Target, the UV-damage endonuclease of Haladaptatus pallidirubidus: MIDLENHGTILDAMGLPRTPYNAINIHIGAHYGDKEATSERFCEHFRRLSPAVRKRLTVENDDTESLWSIPELVDAIYDRLEIPITYDALHHQFTSRGLTFREALTRATETWETTPIIHYSESRRLHEADPSIRPQNHSDYVIGPIHTYGTGADVMIEAKQKELAVLRYQNTTQSA

Starting design, a 75-residue minibinder: EKKIIFIRAYFGDENDKKDFKDYLERLKKYAKKYPINKRKQKALEKLYKLVDESGDDKFKSIVKSFDEIPFFFVN

A model of the two together, with the target as the first chain:
Amino acid sequence: MIDLENHGTILDAMGLPRTPYNAINIHIGAHYGDKEATSERFCEHFRRLSPAVRKRLTVENDDTESLWSIPELVDAIYDRLEIPITYDALHHQFTSRGLTFREALTRATETWETTPIIHYSESRRLHEADPSIRPQNHSDYVIGPIHTYGTGADVMIEAKQKELAVLRYQNTTQSA
Amino acid sequence: EKKIIFIRAYFGDENDKKDFKDYLERLKKYAKKYPINKRKQKALEKLYKLVDESGDDKFKSIVKSFDEIPFFFVN
């Protein structure tokens, strides 16, 4: 829960409303072999957070198989606190728990009362064809296609070429 | 299906205030060429002011806090 209050204060100062659409997005991370105890500690910390943080908080699936998947976050976090769950497409490949991309995206976006936001990136390892690169590292550009499966989700593109990557993606998809 | 596209800023890639402010200027130029909602445009202007007025310790706290700040433009 480090520095979340500073994040909330800055978003307030930027004039952005306190909704999950102006997200403070986090990962639960390590659970030390006990996900139940970890989720209980998370819930207790959540109760101490200010409204600037609580009203913006979202929790994202992890990119490491032993950590938190979409269904685990829904059961442990959303069901208890109604914190929206953020789907990350690249991370889902590493924590799928047998769910398809459609199933995981749908489960996560259903936790949102506002327009959902999903995260989308592509593997740098695959883009560069270099097995020494961690597959979780973000590529410079994204090709897609990016599927939202009719959920109405908006998309955060996570590519290292930033605004240039988004421009390339939009130019490529609009030329079809 | 129409959707809003957000840009992940990767603010943690910027090592000093000059580089960070230069990046915010690029985003402002981008925002002028493509429609974004007025609230997000004002938010970028307020972030620039916060960074410009910050000391080094506050700047580093801002960068650490906002690696994933969404910026977007409309399709």
């Amino acid at each position: 829960m480090i520095d979340l209050e500073n994040h909330g204060t800055i978003l307030d100062a930027m004039g952005l409303p306190r909704t999950p659409y102006n997200a403070i997005n986090i990962h639960i991370g390590a659970h030390y072999g006990d996900k139940e105890a970890t989720s209980e500690r998370f819930c207790e910390h959540f109760r101490r957070l200010s409204p600037a943080v609580r009203k913006r908080l979202t929790v994202e699936n992890d990119d490491t198989e032993s950590l938190w998947s979409i269904p685990e976050l829904v059961d442990a976090i959303y069901d208890r606190l109604e914190i929206p769950i953020t789907y990350d497409a690249l991370h889902h490949q590493f924590t799928s728990r047998g769910l398809t991309f459609r199933e995981a995206l749908t489960r996560a976006t259903e936790t949102w009362e506002t327009t959902p936001i999903i995260h989308y990136s592509e593997s740098r390892r695959l883009h560069e064809a270099d097995p020494s690169i961690r597959p979780q590292n973000h590529s410079d550009y994204v090709i897609g296609p990016i599927h939202t499966y009719g959920t109405g989700a908006d998309v955060m593109i996570e590519a290292k070429q930033k605004e240039l990557a988004v421009l390339r993606y939009q130019n490529t998809t609009q030329s079809a | 299906e129409k959707k809003i596209i957000f840009i992940r800023a990767y603010f943690g890639d910027e090592n000093d205030k000059k580089d960070f402010k230069d990046y915010l200027e690029r985003l402002k130029k981008y925002a002028k060429k493509y429609p974004i909602n007025k609230r997000k445009q004002k938010a970028l202007e307020k972030l620039y002011k916060l960074v410009d007025e910050s000391g080094d310790d506050k700047f580093k706290s801002i960068v650490k806090s906002f690696d994933e700040i969404p910026f977007f433009f409309v399709n």

The site spanned a target helix carrying H7, I10 and M14, the following loop at L16 and P17, a strand around V155, and a loop and helix carrying K162, E163 and L167. In the starting binder, helices 2 and 3 covered the M14 side, strand 1 lay beside the target strand, and helix 1 faced the E163 side. All structures here were computed, and each gain or loss in binding was judged by calculation rather than measured.

## Step 1: F6M, R39W, S61A, E68G

Versus the starting design, the variant with F6M, R39W, S61A and E68G was predicted to bind far worse and was dropped. In strand 1, F6 had only grazed target V166, whereas M6 packed against target Y21, I117, D154 and M156 and made backbone hydrogen bonds with V155 and I157. W39 added contact with target L16. In helix 3, however, A61 lost the hydrogen bond to target N6, and G68 lost a faint contact with target N25. Those losses, or glycine loosening the helix, may have outweighed the gains.

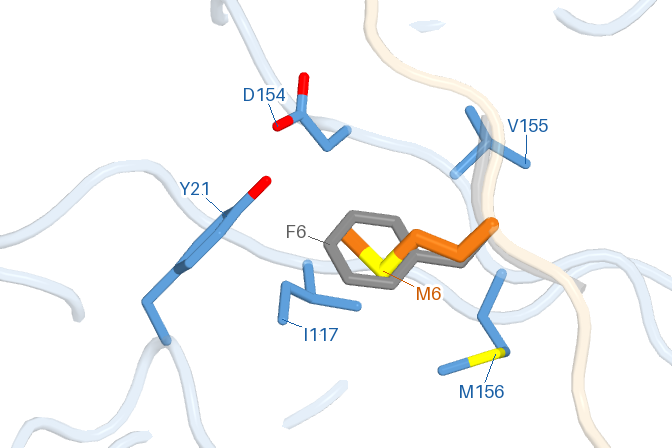
F6M beside target Y21, I117 and M156, with the old side chain gray, the new one orange and target residues blue. The close-ups each come from a single predicted structure, whose polar contacts are dashed; the text follows the consensus of the predictions, so the two can differ.

## Step 2: Y23M, E68D

The Y23M and E68D changes seemed to hurt predicted binding badly, and neither was kept. In helix 1, Y23 had rested against target K162, while the flexible M23 lay against target E163. The shorter D68 gave up a marginal contact with target N25, and binder I5 gained target Y169. These modest shifts did not clearly explain so large a drop.

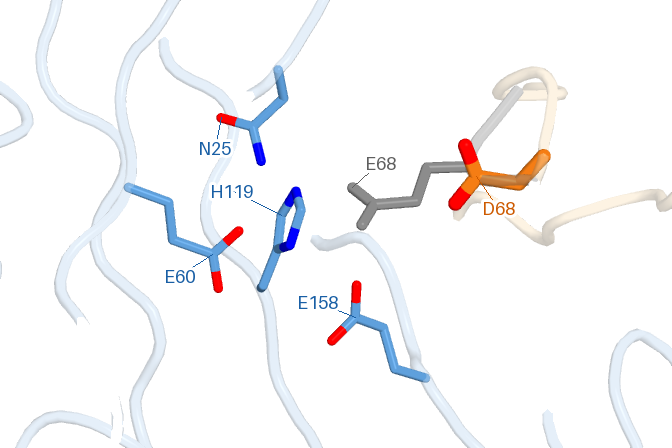
E68D near target N25, H119 and E158.

## Step 3: I4Y, F6Y, I7S, S65T

Within the binding region, I4Y, F6Y, I7S and S65T together favored predicted binding, and this became the best design so far. The three original residues in strand 1 had only skimmed the target. Now Y4 and Y6 both packed against target D154, Y6 also covered target M156, and their backbones paired with the target strand at V155 and I157. The small S7 fitted against target K162, E163 and V166.

In helix 3, S65 had simply rested on target H7. T65, which carries a methyl group beside its hydroxyl, hydrogen-bonded to that histidine and reached target I10 and L11. Strand pairing and fuller helix packing probably outweighed the lost hydrogen bond from binder K40 to target N22, though no mutation was tested alone.

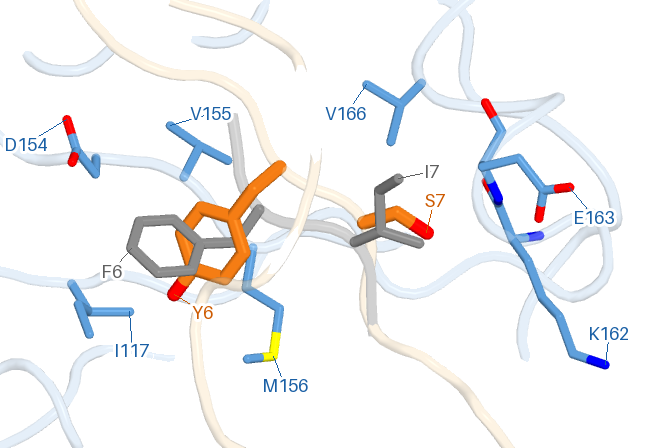
F6Y and I7S with target D154, V155, M156, K162 and E163.

## Step 4: Y6F, Y23F, T65V, D67S

This step logged Y6F, Y23F, T65V and D67S. Predicted affinity worsened sharply, so the set was discarded. F6 left the target strand for E163 and V166, and its backbone pairing disappeared. V65 preserved the threonine's packing but could not hydrogen-bond to target H7. F23 lost target E163, while S67 merely brushed target M156. The hydroxyls removed at positions 6, 23 and 65 could each have mattered.

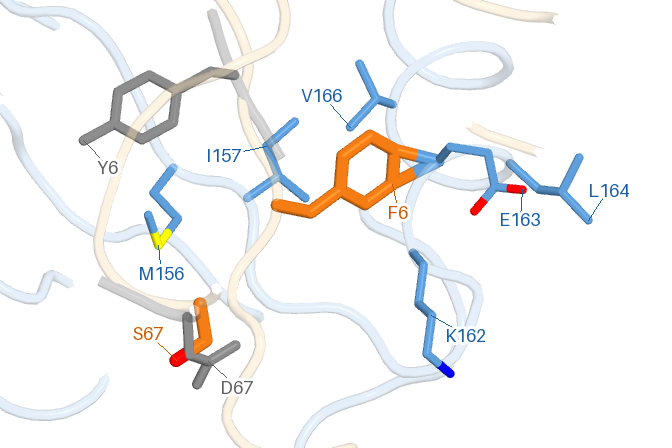
Y6F and D67S near target M156, E163 and V166, with the old binder laid onto the new pose.

## Step 5: D67F, F72W

Compared with the best design so far, D67F and F72W produced much looser modelled binding and were not retained. The loop residue W72 found new packing on target Y21, but F67 in helix 3 found no partner, possibly leaving a hydrophobic ring exposed. Elsewhere, binder Y10 lost its hydrogen bond to target H138 and its contact with K162, suggesting that the added bulk disturbed the fit.

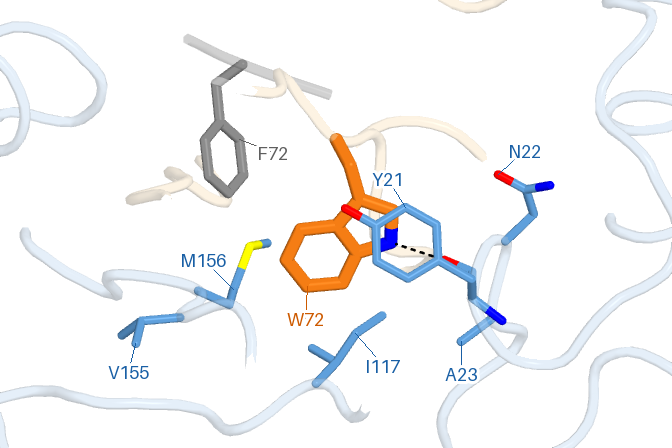
F72W near target Y21, N22 and I117, with the old binder laid onto the new pose.

## Step 6: F11D, Y23H, Y30F, E68S

Versus the best design so far, the combination of F11D, Y23H, Y30F and E68S was predicted to bind worse and was set aside. D11 replaced loop packing on target K162 with a salt bridge, and F30 preserved the ring contacts with target E163 and L167. However, H23 let go of target K162 and E163, S68 lost the hydrogen bond that E68 by then made to target N25, and binder Y4 came unpaired from target V155. The new charge pair apparently could not compensate.

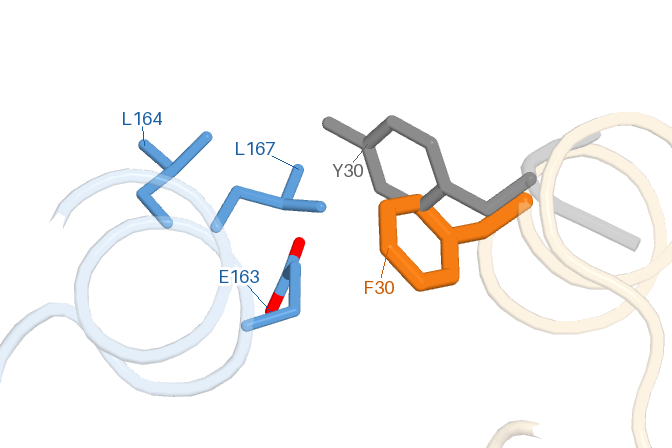
Y30F beside target E163, L164 and L167.

## Step 7: Y30K, Y34N, A43R, V74F

The Y30K, Y34N, A43R and V74F changes seemed to do heavy damage to predicted binding, and none was carried forward. Both tyrosines had packed against target L167, and their polar replacements made no lasting contact. F74 lost the valine's hold on target V166 and Q170. In helix 2, R43 kept target L16 but lost M14. Hydrophobic packing thus thinned on both sides of the site, a likely reason for the drop.

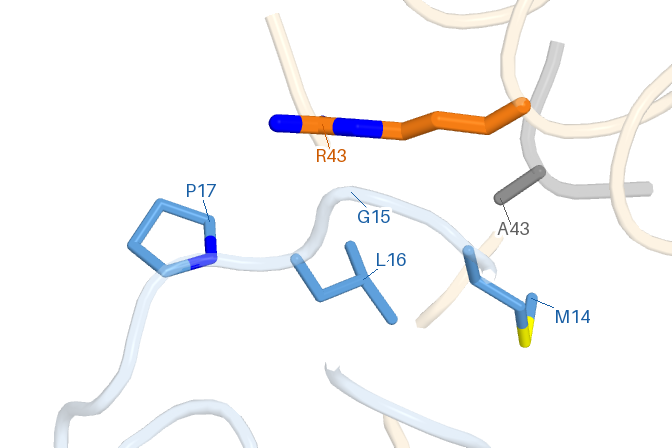
A43R beside target M14, L16 and P17.

## Step 8: L47F, S61L

Within helices 2 and 3, L47F and S61L strongly disfavored predicted binding and were rejected. F47 lay on target M14 as the leucine had, and L61 packed against target N6 and I10, which the serine had hardly reached. Yet binder L50 lost target A13, and binder Y6 and S7 lost target D154 and V166, respectively. Larger side chains against the target helix may have levered other parts of the binder away.

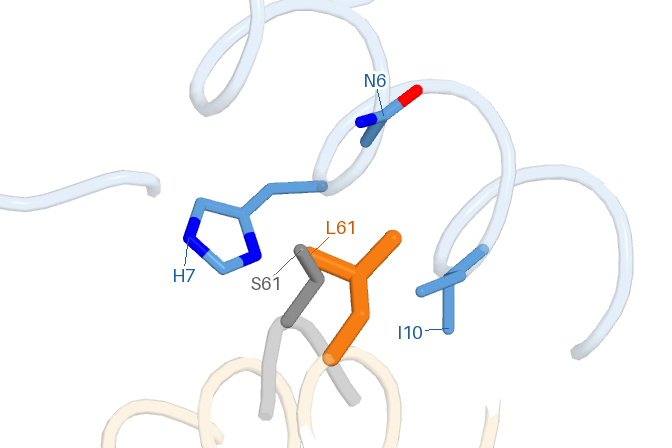
S61L against target N6, H7 and I10.

## Step 9: A9Q, A43K

A9Q and A43K were logged next. Computed affinity fell steeply, and both alanines stayed. Loop position 9 remained at the fringe of target K162. K43, like the earlier arginine, kept target L16 but lost M14, and binder R39 came off target P17. This suggested that a methyl group suited the hydrophobic spot between target M14 and L16 better than a long, charged chain.

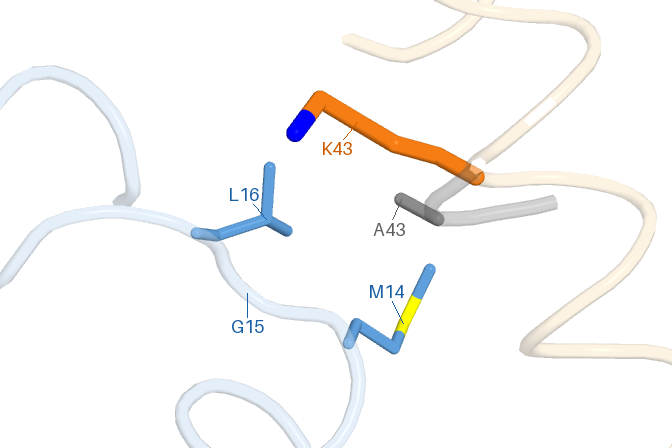
A43K beside target M14, G15 and L16.

## Step 10: E1R, R26K, Y30V, R39E

Compared with the best design so far, E1R, R26K, Y30V and R39E produced looser predicted binding and were dropped. Although still positive, K26 did not reproduce the arginine's salt bridge to target E163. The smaller V30 also lost that glutamate, keeping only target L167. E39 still lay on target P17, and position 1 stayed out of contact. The weaker hold on target E163 plausibly contributed, as did the lost backbone pairing of binder R8 with target I157.

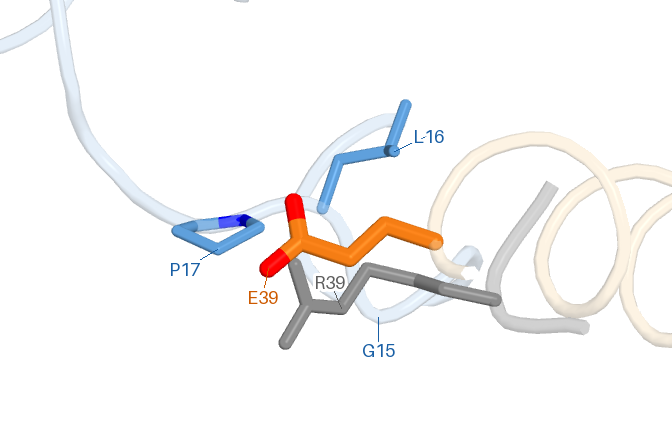
R39E beside target G15, L16 and P17.

## Step 11: Y10W, R39I, A43S, D67M

Versus the best design so far, the variant with Y10W, R39I, A43S and D67M was predicted to bind far worse and went no further. It could not be placed reliably on the target, so its contacts were unknown. Y10 had hydrogen-bonded to target H138 and packed against K160 and K162, while binder R39 and A43 had covered target P17, M14 and L16. Losing the tyrosine hydroxyl was one possible cause among several.

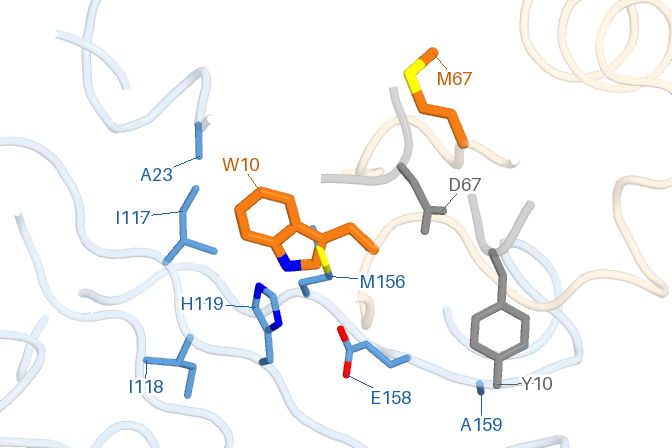
Y10W and D67M near target M156, E158 and A159, with the variant laid onto the earlier design's pose.

## Step 12: I5L, K46R

The I5L and K46R changes seemed to help predicted binding, and both joined the best design so far. In strand 1, I5 had packed against target I157 and V166, whereas the differently branched L5 met target V155 and Y169. In helix 2, R46 kept the lysine's packing on target M14 and added a hydrogen bond to its backbone, a role well suited to a guanidinium group. Either conservative mutation could have supplied the gain, which came despite binder S7 losing target V166 and binder Y34 losing target L167.

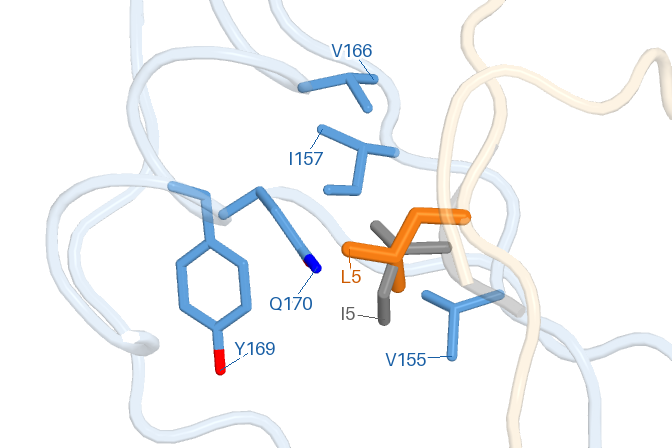
I5L among target V155, I157, V166 and Y169.

## Step 13: E1N, L5W, R39L, A43E

Within the binding region, E1N, L5W, R39L and A43E heavily disfavored modelled binding and were discarded. W5 extended the leucine's contacts to target I146 and I157, but N1 lost a hydrogen bond to target T148. In helix 2, L39 left target P17, and E43 only grazed target M14 and L16. A carboxylate beside those hydrophobic residues may have cost more than the tryptophan could return.

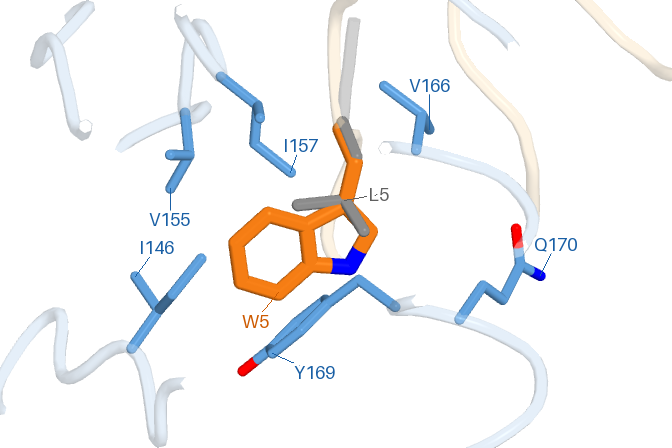
L5W among target I146, V155, I157 and Y169.

## Step 14: K2P, I62S

With K2P and I62S logged, predicted affinity worsened greatly, and the pair was not kept. No dependable binding arrangement emerged. K2 had made no lasting contact, whereas I62 in helix 3 had packed against target I10. Serine probably removed useful hydrophobic support there, although an effect of proline just before strand 1 could not be excluded.

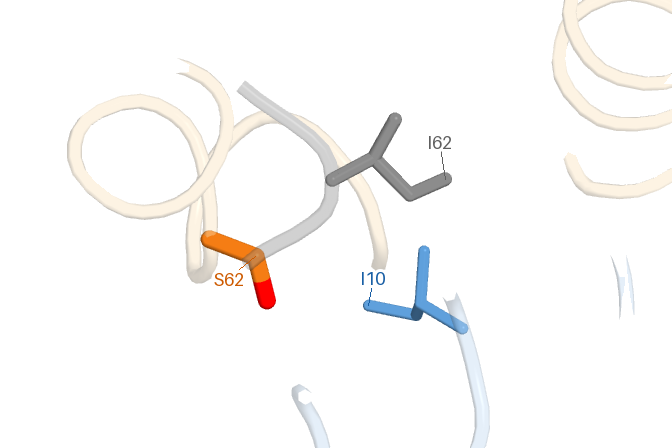
I62S beside target I10, with the variant laid onto the earlier design's pose.

## Step 15: Y10Q, Y23R, L50S, T65L

Compared with the best design so far, Y10Q, Y23R, L50S and T65L produced far looser predicted binding and were rejected. The variant's position on the target was uncertain, leaving only the old contacts as a guide. Y10 had hydrogen-bonded to target H138 and E158, Y23 had lain on target K162 and E163, L50 had covered target A13, and T65 had hydrogen-bonded to target H7. Disturbing these together probably left too little to hold the binder in place.

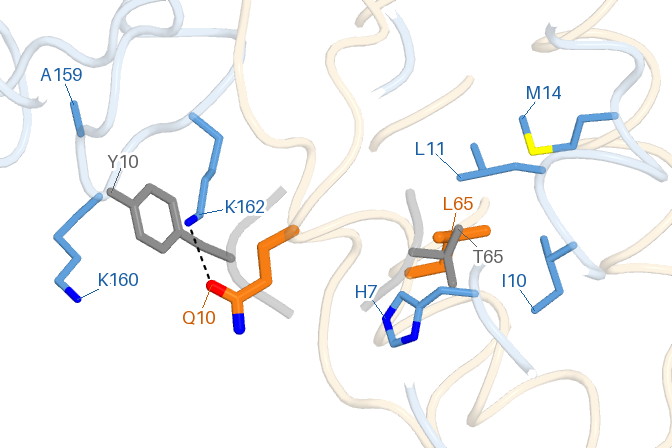
T65L and Y10Q with target H7, I10, L11, A159 and K160.

## Step 16: E1R, R8P, Y10E, Y23E

Versus the best design so far, the variant carrying E1R, R8P, Y10E and Y23E was computed to bind much worse and was dropped. R8, just past strand 1, had paired with the backbone of target I157, packed against M156 and formed a salt bridge with E158. P8 did none of this. E10 kept only a glancing contact with target K160, R1 lost target T148, and E23 put a negative charge near target E163, where repulsion was likely. The binder also shifted on the target.

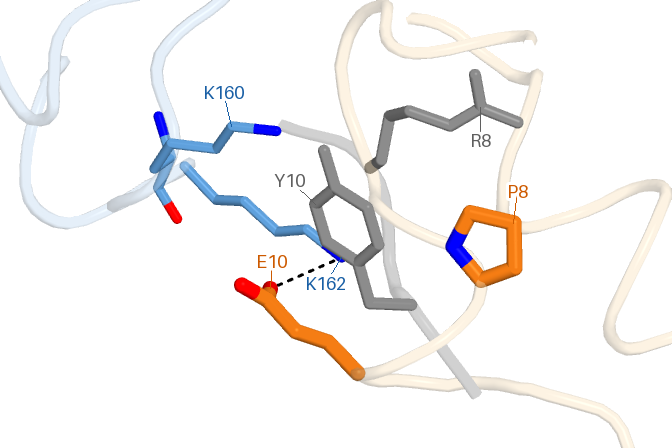
Y10E and R8P near target K160 and K162, with the old binder laid onto the new pose.

## Step 17: E1I, R8A, A9L, F72I

The E1I, R8A, A9L and F72I changes seemed to hurt predicted binding severely and were not adopted. A8 lost all the arginine's contacts, and I1 lost the hydrogen bond to target T148. The binder moved again, with the L9 backbone bonding to target K162 and I72 resting on target M156. Since alanine also failed to hold these contacts at position 8, the arginine side chain itself probably mattered.

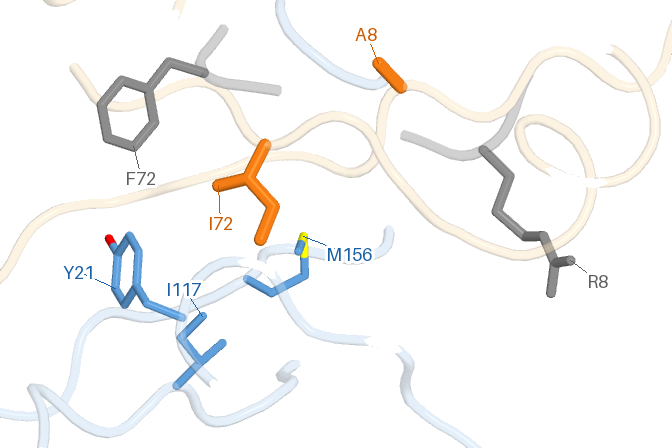
R8A and F72I near target Y21, I117 and M156, with the old binder laid onto the new pose.

## Step 18: R8P, Y30R

Within the binding region, R8P and Y30R strongly disfavored predicted binding, so neither was kept. Proline has no backbone NH to donate and no positive charge, and P8 again lost target M156, I157 and E158. R30 traded aromatic packing on target E163 and L167 for a salt bridge to that glutamate. Binder R26 lost its own bridge there, so the new charge pair appeared merely to replace an existing one.

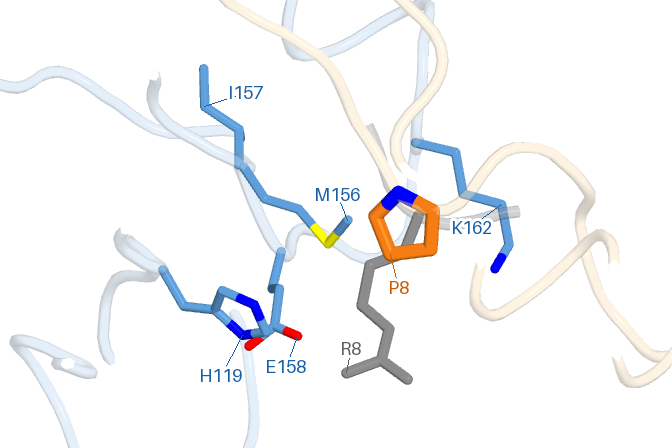
R8P beside target M156, I157 and E158.

## The resulting design

The best design overall came from step 12: EKKYLYSRAYFGDENDKKDFKDYLERLKKYAKKYPINKRKQKALERLYKLVDESGDDKFKSIVKTFDEIPFFFVN

It carried I4Y, I5L, F6Y, I7S, K46R and S65T. Its interface was modelled with confidence, and it was predicted to bind far better than the starting design.

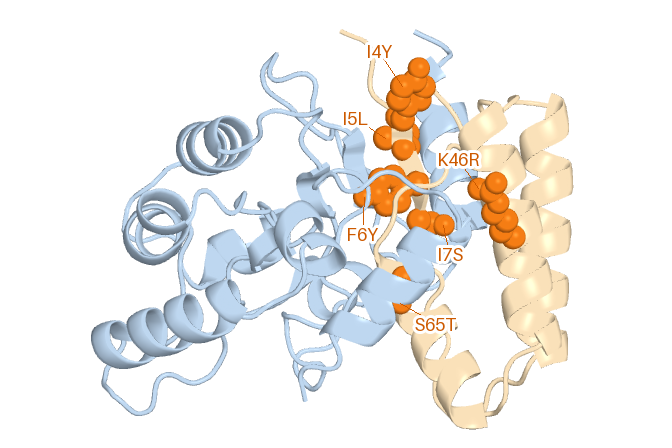
The whole final complex, with the target pale blue, the binder pale orange and side chains that differ from the start as orange spheres.

## What the target wanted

Mutations always came in groups, so preferences at single positions remained inferences. The predictions favored a binder strand paired with the backbone of target V155 and I157, with tyrosines at 4 and 6, leucine at 5 and a small serine at 7. Beyond the strand, they favored a positive R8 against target E158 and an aromatic, hydrogen-bonding Y10 at target H138.

On one flank, the favored design set the rings of Y23 and Y30 over target K162, E163 and L167, with R26 supplying a salt bridge. On the other, a small A43, an aliphatic L47 and a hydrogen-bonding R46 surrounded target M14. The hydrophobic L50 and I62 covered target A13 and I10, and T65 combined packing with a hydrogen bond to target H7.

The predictions went against variants that replaced R8, Y10, Y23 or Y30, put a charged side chain at 43, or put serine at 50 or 62. They also disfavored sets that added bulk at 5, 47, 61 or 72, where local packing held or grew while established contacts elsewhere were lost.